Side-chain swaps in an antibody Fv designed against a putative monooxygenase

The target is a putative monooxygenase from Pseudomonadota, possibly a single domain of it: MPKPHTVIVVLEARAGKEQALASGLKAVVKPSRSEDTCLEYRLHQNSDNPTQFVLYEQWESREKYQEQFTKLIL

The starting Fv, with heavy (H:) and light (L:) chains numbered sequentially and target residues left unprefixed, is: VH: QVQLVQSGGEVKKPGASVKVSCKASGYSFEALFDSWVRQAPGQGLEWMGWIALVTAYIKYAQKVQGRVSMTIDTHTSTANMELRSLRSDDTAVYYCAKTFGDDDDDSPFYGLQVWGQGTTVTVSS VL: DVVMTQSPLSLPVTLGQPASISCRSSQSLLDDDDDTELSWFQQRPGQSPRRLIYKVSNRDSGVPDRFSGSGSGTDFTLKISRVEAEDVGVYYCMQQNPKSITFGGGTKVEIK

The two are predicted to dock like this:
């Protein structure tokens, strides 16, 4: 069986844009979790530096992860 | 206040493609999703898909899956939708619509707050 | 997909009288955060849709207080307490969940 693909995304908001980035990231959590191939999708914000965010993602495979960004006709 | 200005109407033949653009005009900063909705003549509204600004997460409606592409150009604040392999039943007004975030909201699914003026696409042989 | 069914399809109304539009979903719209993403839109003749109500009962800025939304689960209602001439148009309900957006078929409001 293929091993799950883990992705850690580190994001930093520009100064004064922390809430906007947080809102945008929160907006994709439930849609991403709703994908059949998504095993985990969690958003974290650094409480000591609120400009820093981490997405912890786990997908059935690397190919399934990549499909989420470019759904081109095959 | 935000205004969405779409590209002009087009007449296409079956089998061709069309690209509709949607540019935010005025002050606009953190749209959460760009959605596309179409309306065939005399018909209701049909959602085609969305693209999230921050992560480029995309979801297409199943009816158009495989024929549609959606992109965002953040430098020009422009969303684009391309529909390929056009058929006569793709004749419709195509709308872009944006969802904007709220600083205090834990549930950011505020669908389709601001709408463009619409782009008429006519597919005829 | 969630199916949204509106009734009536056509609603002739006398000026100054109330109007009520029903929207039903094929499954509960209550999400796992106890929210319901049900919106109402107005499309005046020749215009783009305009959102009136979000999250069942919240009026958008600039929407007259004669518009109100209510409901839960699978049954939702848009009410116009006193219909004015500018209220002519087609009204749509819309659900949003993490997978998709679905519209009702529309209700045409006209002055009789």
């Amino acid at each position: 069986m293929p091993k799950p693909h883990t992705v850690i995304v580190v994001l930093e908001a520009r100064a004064g844009k922390e809430q906007a980035l947080a809102s945008g990231l929160k907006a994709v959590v439930k849609p991403s979790r709703s994908e059949d191939t998504c095993l985990e999708y969690r958003l974290h914000q650094n409480s000591d530096n609120p400009t820093q965010f981490v997405l912890y993602e786990q997908w059935e495979s690397r190919e399934k992860y990549q499909e989420q960004f470019t759904k081109l006709i095959l | 206040q935000v205004q969405l200005v779409q590209s002009g109407g087009e007449v296409k033949k079956p089998g061709a493609s069309v690209k509709v653009s949607c540019k935010a005009s005025g002050y606009s900063f953190e749209a959460l999703f760009d959605s596309w909705v179409r309306q065939a003549p005399g018909q209701g509204l049909e959602w085609m898909g969305w693209i999230a600004l921050v992560t480029a997460y995309i979801k297409y409606a199943q009816k158009v899956q495989g024929r549609v592409s959606m992109t965002i150009d953040t430098h020009t604040s422009t969303a684009n939708m391309e529909l390929r392999s056009l058929r006569s039943d793709d004749t419709a007004v195509y709308y872009c619509a944006k969802t904007f975030g709220d600083d205090d909201d834990d549930s950011p699914f505020y669908g389709l707050q601001v709408w463009g003026q619409g782009t008429t696409v006519t597919v005829s042989s | 997909d969630v199916v949204m069914t509106q009734s009536p399809l056509s609603l002739p109304v006398t000026l100054g009288q109330p109007a009520s539009i029903s929207c039903r979903s094929s499954q509960s719209l209550l999400d796992d955060d106890d929210d319901t993403e049900l919106s109402w839109f107005q499309q005046r003749p020749g215009q783009s849709p305009r959102r009136l109500i979000y999250k069942v009962s919240n009026r958008d800025s600039g929407v007259p207080d004669r518009f109100s939304g209510s409901g839960s689960g699978t049954d939702f209602t848009l009410k116009i307490s006193r219909v004015e001439a500018e209220d002519v148009g087609v009204y749509y309900c819309m659900q949003q969940n993490p997978k998709s957006i679905t519209f009702g078929g529309g209700t045409k409001v006209e002055i009789k």

All structures and binding outcomes here are computer predictions, not measurements.

Once H:L32I + L:P98S is made, the binder is predicted to grip the target more loosely than the running best, here the starting design. In CDR-H1, H:L32 rests against S23 and A27 of a target helix, whereas isoleucine, which branches closer to the backbone, meets S23 and G24. In CDR-L3, serine keeps the proline's contacts with K30 and P31, and nearby H:F33 gains V28. Neither swap can be blamed separately, and both are dropped.

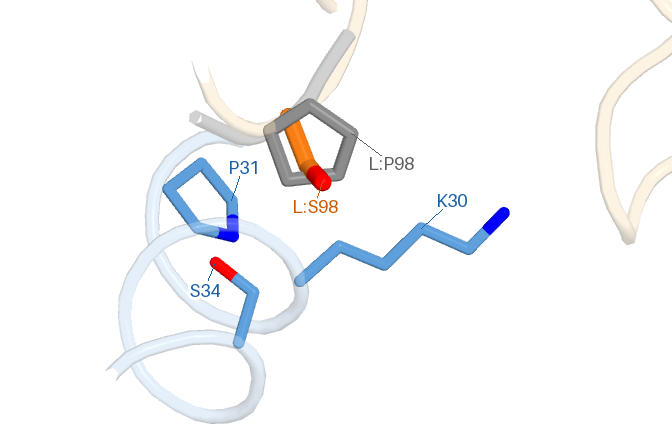
L:P98S beside target K30, P31 and S34, with the old side chain gray, the new one orange and target residues blue. These views use one predicted model apiece and draw its polar contacts as dashes; only those that persist from model to model count as bonds in the text.

The next variant, H:F33A, is a looser binder in the model than the running best. The phenylalanine in CDR-H1 covers A27, but alanine holds no lasting contact, and H:P108 loses A27 too. A small target side chain like this probably needs a large nonpolar partner to fill the space above it.

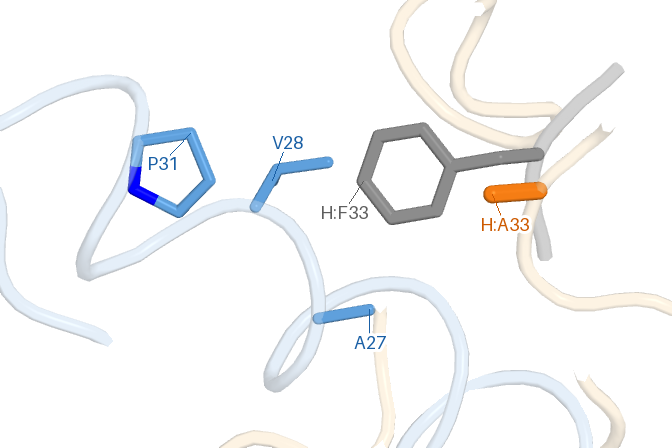
H:F33A with target A27, V28 and P31.

H:F29G + L:P98R likely disfavors complex formation strongly. H:F29 has no stable target contact, while L:P98 lies against K30 and P31. Glycine could loosen CDR-H1, and arginine could bring unwelcome bulk and positive charge next to K30. The variant cannot be placed reliably on the target, so both explanations remain conjecture.

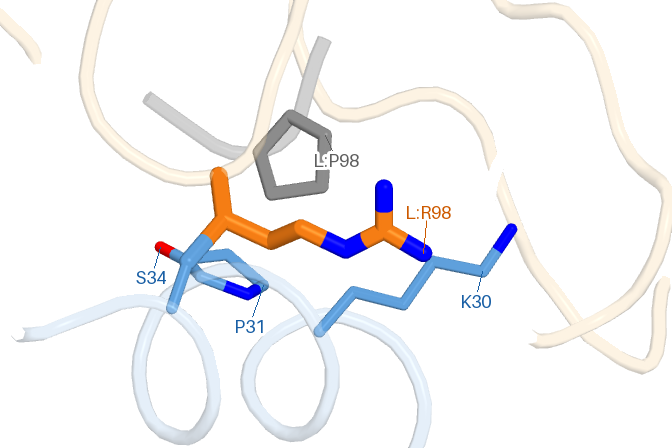
L:P98R with target K30, P31 and S34.

Adding H:F33Q to the binder should make binding much weaker. Glutamine puts a flexible, polar side chain where the ring meets A27, and the model finds no dependable binding arrangement. Together with the alanine result, this suggests that the site needs both size and nonpolar surface.

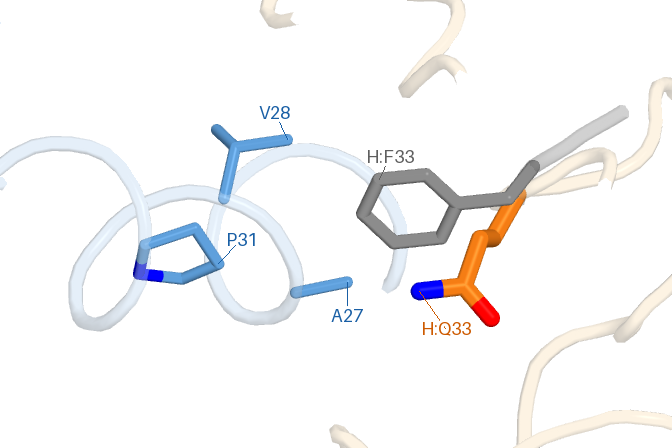
H:F33Q with target A27, V28 and P31.

With H:A56S + H:Y57I in CDR-H2, the binder is expected to hold the target more loosely than the running best. H:A56 only grazes Q68 and F69, but H:Y57 lies against P31 and E35 and hydrogen-bonds to the P31 backbone and to E35. Isoleucine's side chain cannot form those bonds. That is a plausible cost, although the new geometry is uncertain and serine may contribute.

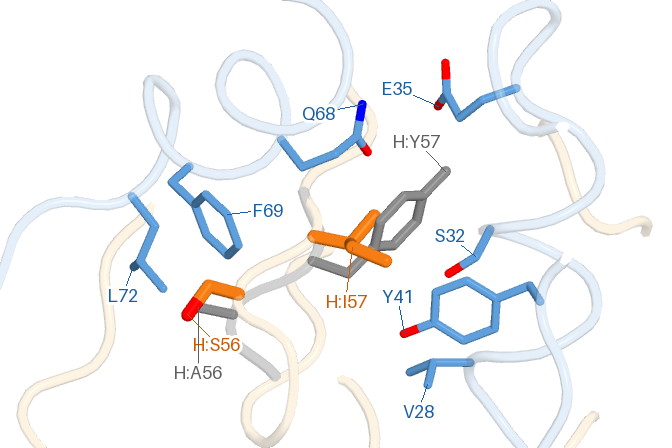
H:Y57I + H:A56S amid target V28, S32, E35, Y41, Q68, F69 and L72.

The variant H:V54L + H:P108K is computed to bind about as tightly as the running best. In CDR-H2, valine touches G24 and L25, while the longer leucine reaches L21 and G24. In CDR-H3, proline's contacts with K26 and A27 give way to a lysine near the like-charged K30. The binder shifts, bringing H:F33 onto V28, H:D106 onto Q19 and H:F109 onto A27. Gains and losses may cancel, and the pair is not kept.

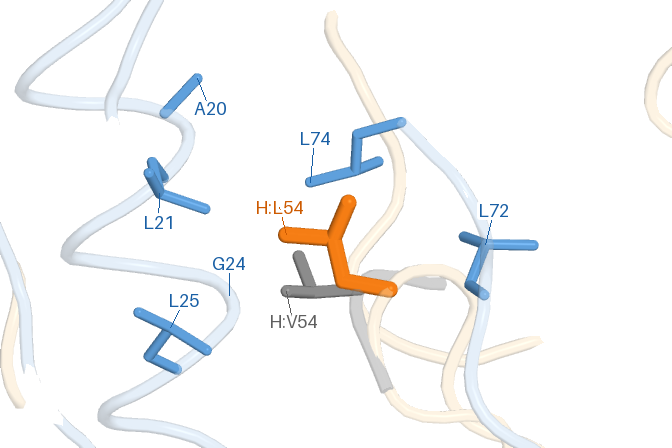
H:V54L with target A20, L21, G24, L25, L72 and L74.

H:P108E + L:K99L likely works against complex formation. It replaces the proline lying on K26 and A27 and the CDR-L3 lysine lying on S34. Glutamate might seem a good partner for K26, but it joins a loop already rich in aspartate, while leucine puts a nonpolar group by a polar residue. Without a trustworthy model of the complex, the cause stays open.

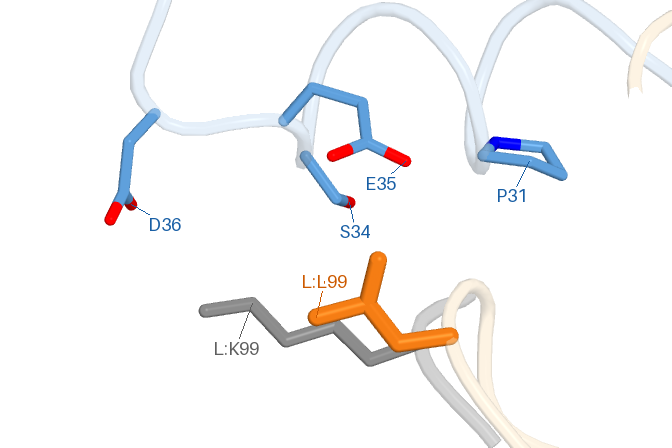
L:K99L with target P31, S34, E35 and D36.

Introducing H:T55F + H:Y57N should weaken binding. H:T55 lightly brushes L25, V28, Y41, L55 and F69, a largely nonpolar patch that may lack room for a ring. Asparagine can form hydrogen bonds but may be too short to reach the tyrosine's partners, P31 and E35. The variant's placement is too uncertain to test either idea.

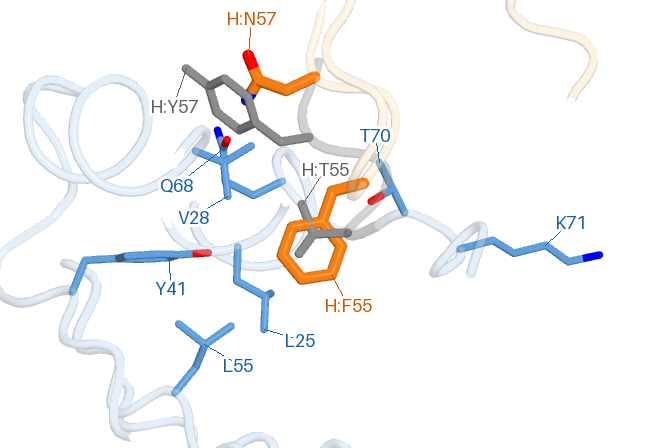
H:T55F + H:Y57N among target L25, V28, Y41, L55, Q68, T70 and K71.

Once H:Y57R + H:K59Y is made, the predicted grip is looser than that of the running best. The pair replaces both residues that engage E35: the hydrogen-bonding tyrosine and H:K59, which forms a salt bridge. Tyrosine cannot supply the lysine's charge, and no reliable structure shows whether arginine compensates. The result does not judge either swap alone.

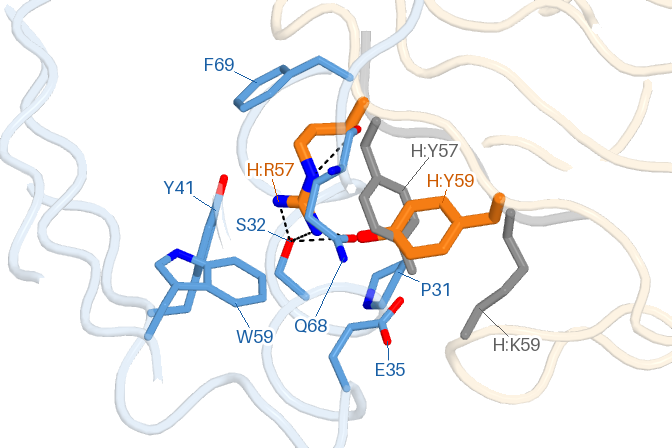
H:Y57R + H:K59Y with target P31, S32, E35, Y41, W59, Q68 and F69.

L:K99H on its own yields a looser binder than the running best, according to the model. Histidine touches S34 just as lysine does, so the contacts do not explain the loss. Lysine's reach and positive charge may suit a site near the acidic D36 better than a shorter, mostly neutral ring.

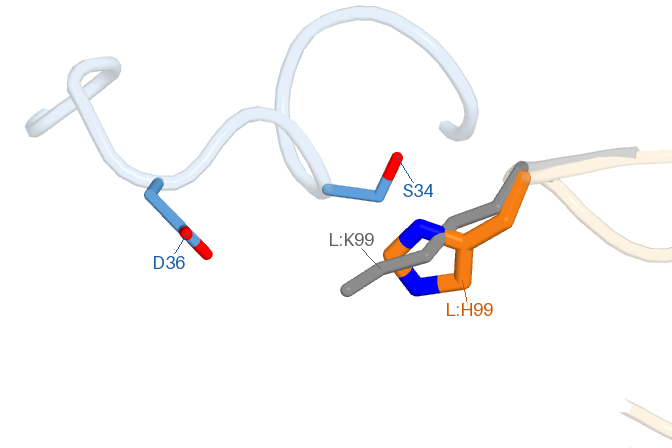
L:K99H with target S34 and D36.

H:D103Q likely leaves complex formation about unaffected. This CDR-H3 position only skims Q19, whether it holds aspartate or glutamine, so its charge appears to matter little. Elsewhere H:I58 meets L72 and H:S69 hydrogen-bonds to the L74 backbone, with no net benefit. The running best stays.

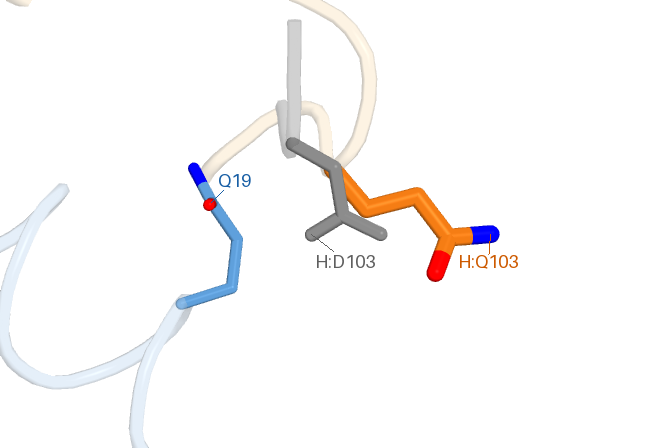
H:D103Q near target Q19.

Adding H:D102W should make little difference to binding. The aspartate in CDR-H3 just grazes S23, and tryptophan finds no lasting partner, though H:F33 picks up V28. A large ring presumably offers little without a surface to bury itself against, and the swap is set aside.

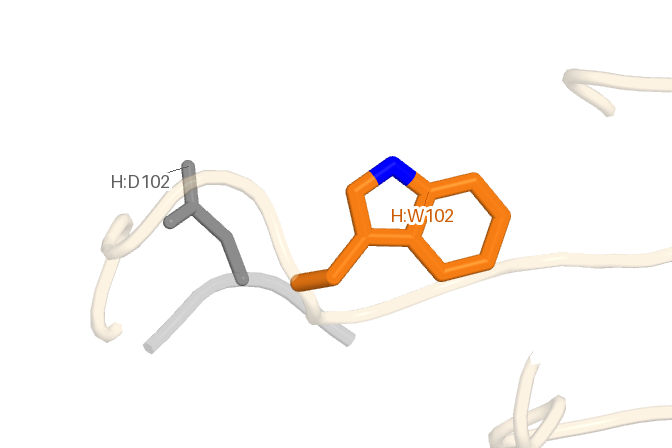
H:D102W, with no target residue close enough to draw.

With H:S28T + H:F29E in CDR-H1, the binder is predicted to grip more tightly than the running best. Neither original residue holds a steady target contact, and nor does the new threonine. Glutamate, however, lies against K17 in a target loop and forms a salt bridge with it. The binder shifts, with H:F33 gaining V28 and H:P108 losing A27. The charge pair is the likeliest explanation, though it is not isolated, and this variant becomes the running best.

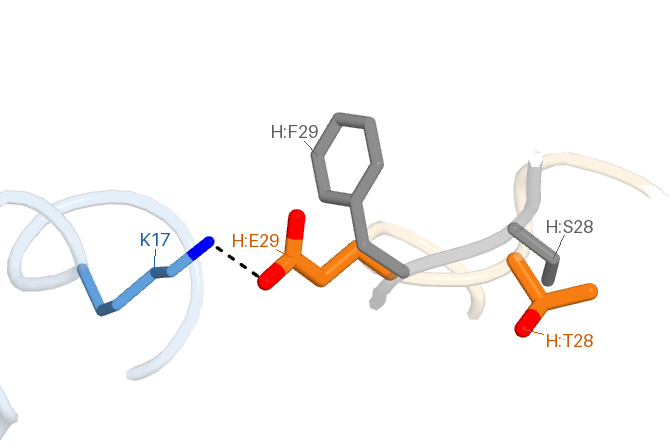
H:F29E + H:S28T with target K17.

The variant H:Y57R + L:P98A is modelled as a tighter binder than this new running best. The tyrosine lies along V28, P31, S32 and E35. Arginine keeps V28 and S32, extends to Q68 and F69, and hydrogen-bonds to S32 and to both the side chain and backbone of Q68. In the light chain, alanine keeps K30, gives up P31 and makes a backbone hydrogen bond to S34, plausibly using the amide hydrogen that proline lacks.

The binder moves again: H:I51 meets T70, H:A56 pairs with the T70 backbone and H:E30 touches A20, while H:F33 loses V28 and H:V54 loses L25. Unlike the earlier arginine variant, this one retains H:K59, but CDR-H1 and L:98 also differ, so no single difference accounts for the reversal. Both swaps are carried forward.

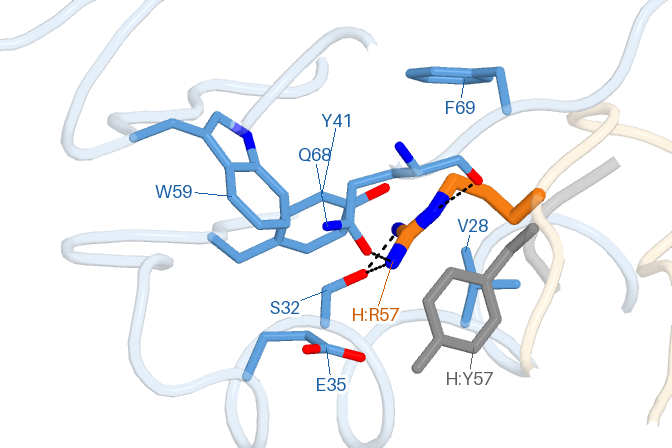
H:Y57R with target V28, S32, E35, Y41, W59, Q68 and F69.

H:G101D likely favors complex formation. Glycine at this CDR-H3 position has no steady hold on the target, whereas aspartate sits against S23 and hydrogen-bonds to it. A short carboxylate suits a serine hydroxyl, and the new bond appears to outweigh the loss of H:E30's contact with A20. The swap joins the running best.

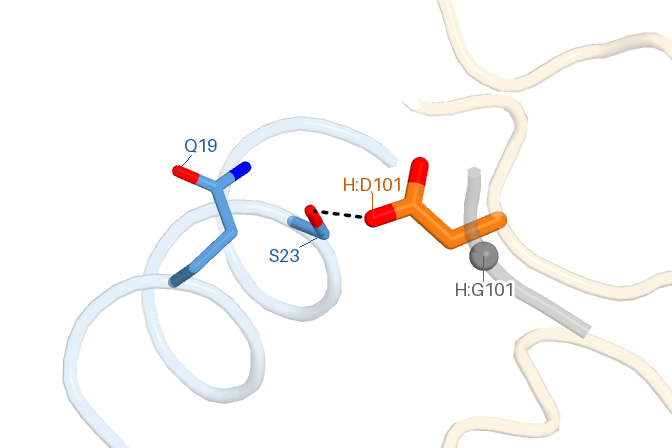
H:G101D with target Q19 and S23.

Introducing H:P108G should make binding far weaker. In the running best the proline is back against A27. Glycine makes no stable contact, and although H:F109 moves onto A27, it evidently does not compensate. Since lysine was tolerated here alongside H:V54L, proline itself may not be essential. Glycine may instead cost both side-chain surface and loop stiffness.

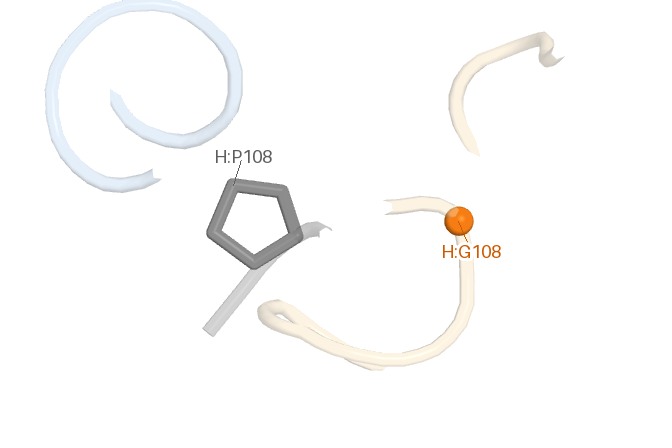
H:P108G, with the old binder laid onto the new pose and no target residue close enough to draw.

Once H:S107T + L:E37Y is made, the expected grip is about as tight as that of the running best. These positions, in CDR-H3 and CDR-L1, have no steady target contact before or after, which probably explains the indifference. H:P108 gains a contact with S23, but the pair is not kept.

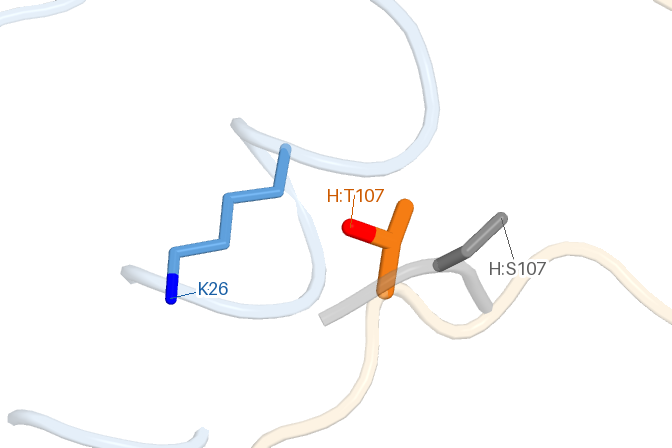
H:S107T near target K26.

The best design overall carries H:S28T + H:F29E + H:Y57R + H:G101D + L:P98A. It is predicted to bind far better than the start, with a confidently modelled interface, and its sequence is: VH: QVQLVQSGGEVKKPGASVKVSCKASGYTEEALFDSWVRQAPGQGLEWMGWIALVTARIKYAQKVQGRVSMTIDTHTSTANMELRSLRSDDTAVYYCAKTFDDDDDDSPFYGLQVWGQGTTVTVSS VL: DVVMTQSPLSLPVTLGQPASISCRSSQSLLDDDDDTELSWFQQRPGQSPRRLIYKVSNRDSGVPDRFSGSGSGTDFTLKISRVEAEDVGVYYCMQQNAKSITFGGGTKVEIK

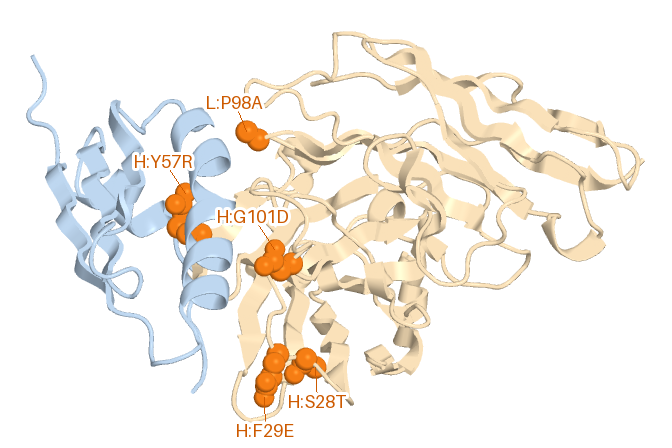
The final complex, with the target pale blue, the binder pale orange and the side chains that differ from the start as orange spheres.

On the target's helical face, the predictions favor nonpolar cover with well-placed polar partners. H:L32 and H:V54 meet S23 and G24, H:F33 and H:P108 cover A27, and H:W50 and H:F109 lie against P31. H:D101 supplies a short hydrogen-bond acceptor for S23, and a small residue with a free backbone amide at L:98 appears to suit S34. Around these, charges are complementary: H:D106 pairs with K26, L:D31 and L:D33 with K30, and H:K59 with E35. Glutamate at H:29 arrives with a gain, although its K17 bridge is not among the final contacts.

The modelled interface also favors a long hydrogen-bond donor at H:57, bridging S32 and Q68. The target's C-terminal stretch then makes backbone hydrogen bonds with H:A56 and H:I58 and with the framework residues H:M70, H:I72 and H:T74, though no swap tests those framework contacts.

The predictions argue against alanine or glutamine at H:33, glycine at H:108 and histidine at L:99. Less certainly, because the swaps come in pairs, they discourage shorter side chains at H:57, arginine at L:98 and loss of the lysine at H:59. The swaps tried at H:102, H:103, H:107 and L:37 offer little, and the clearest predicted gains come where a new polar group reaches a specific partner while A27 stays covered.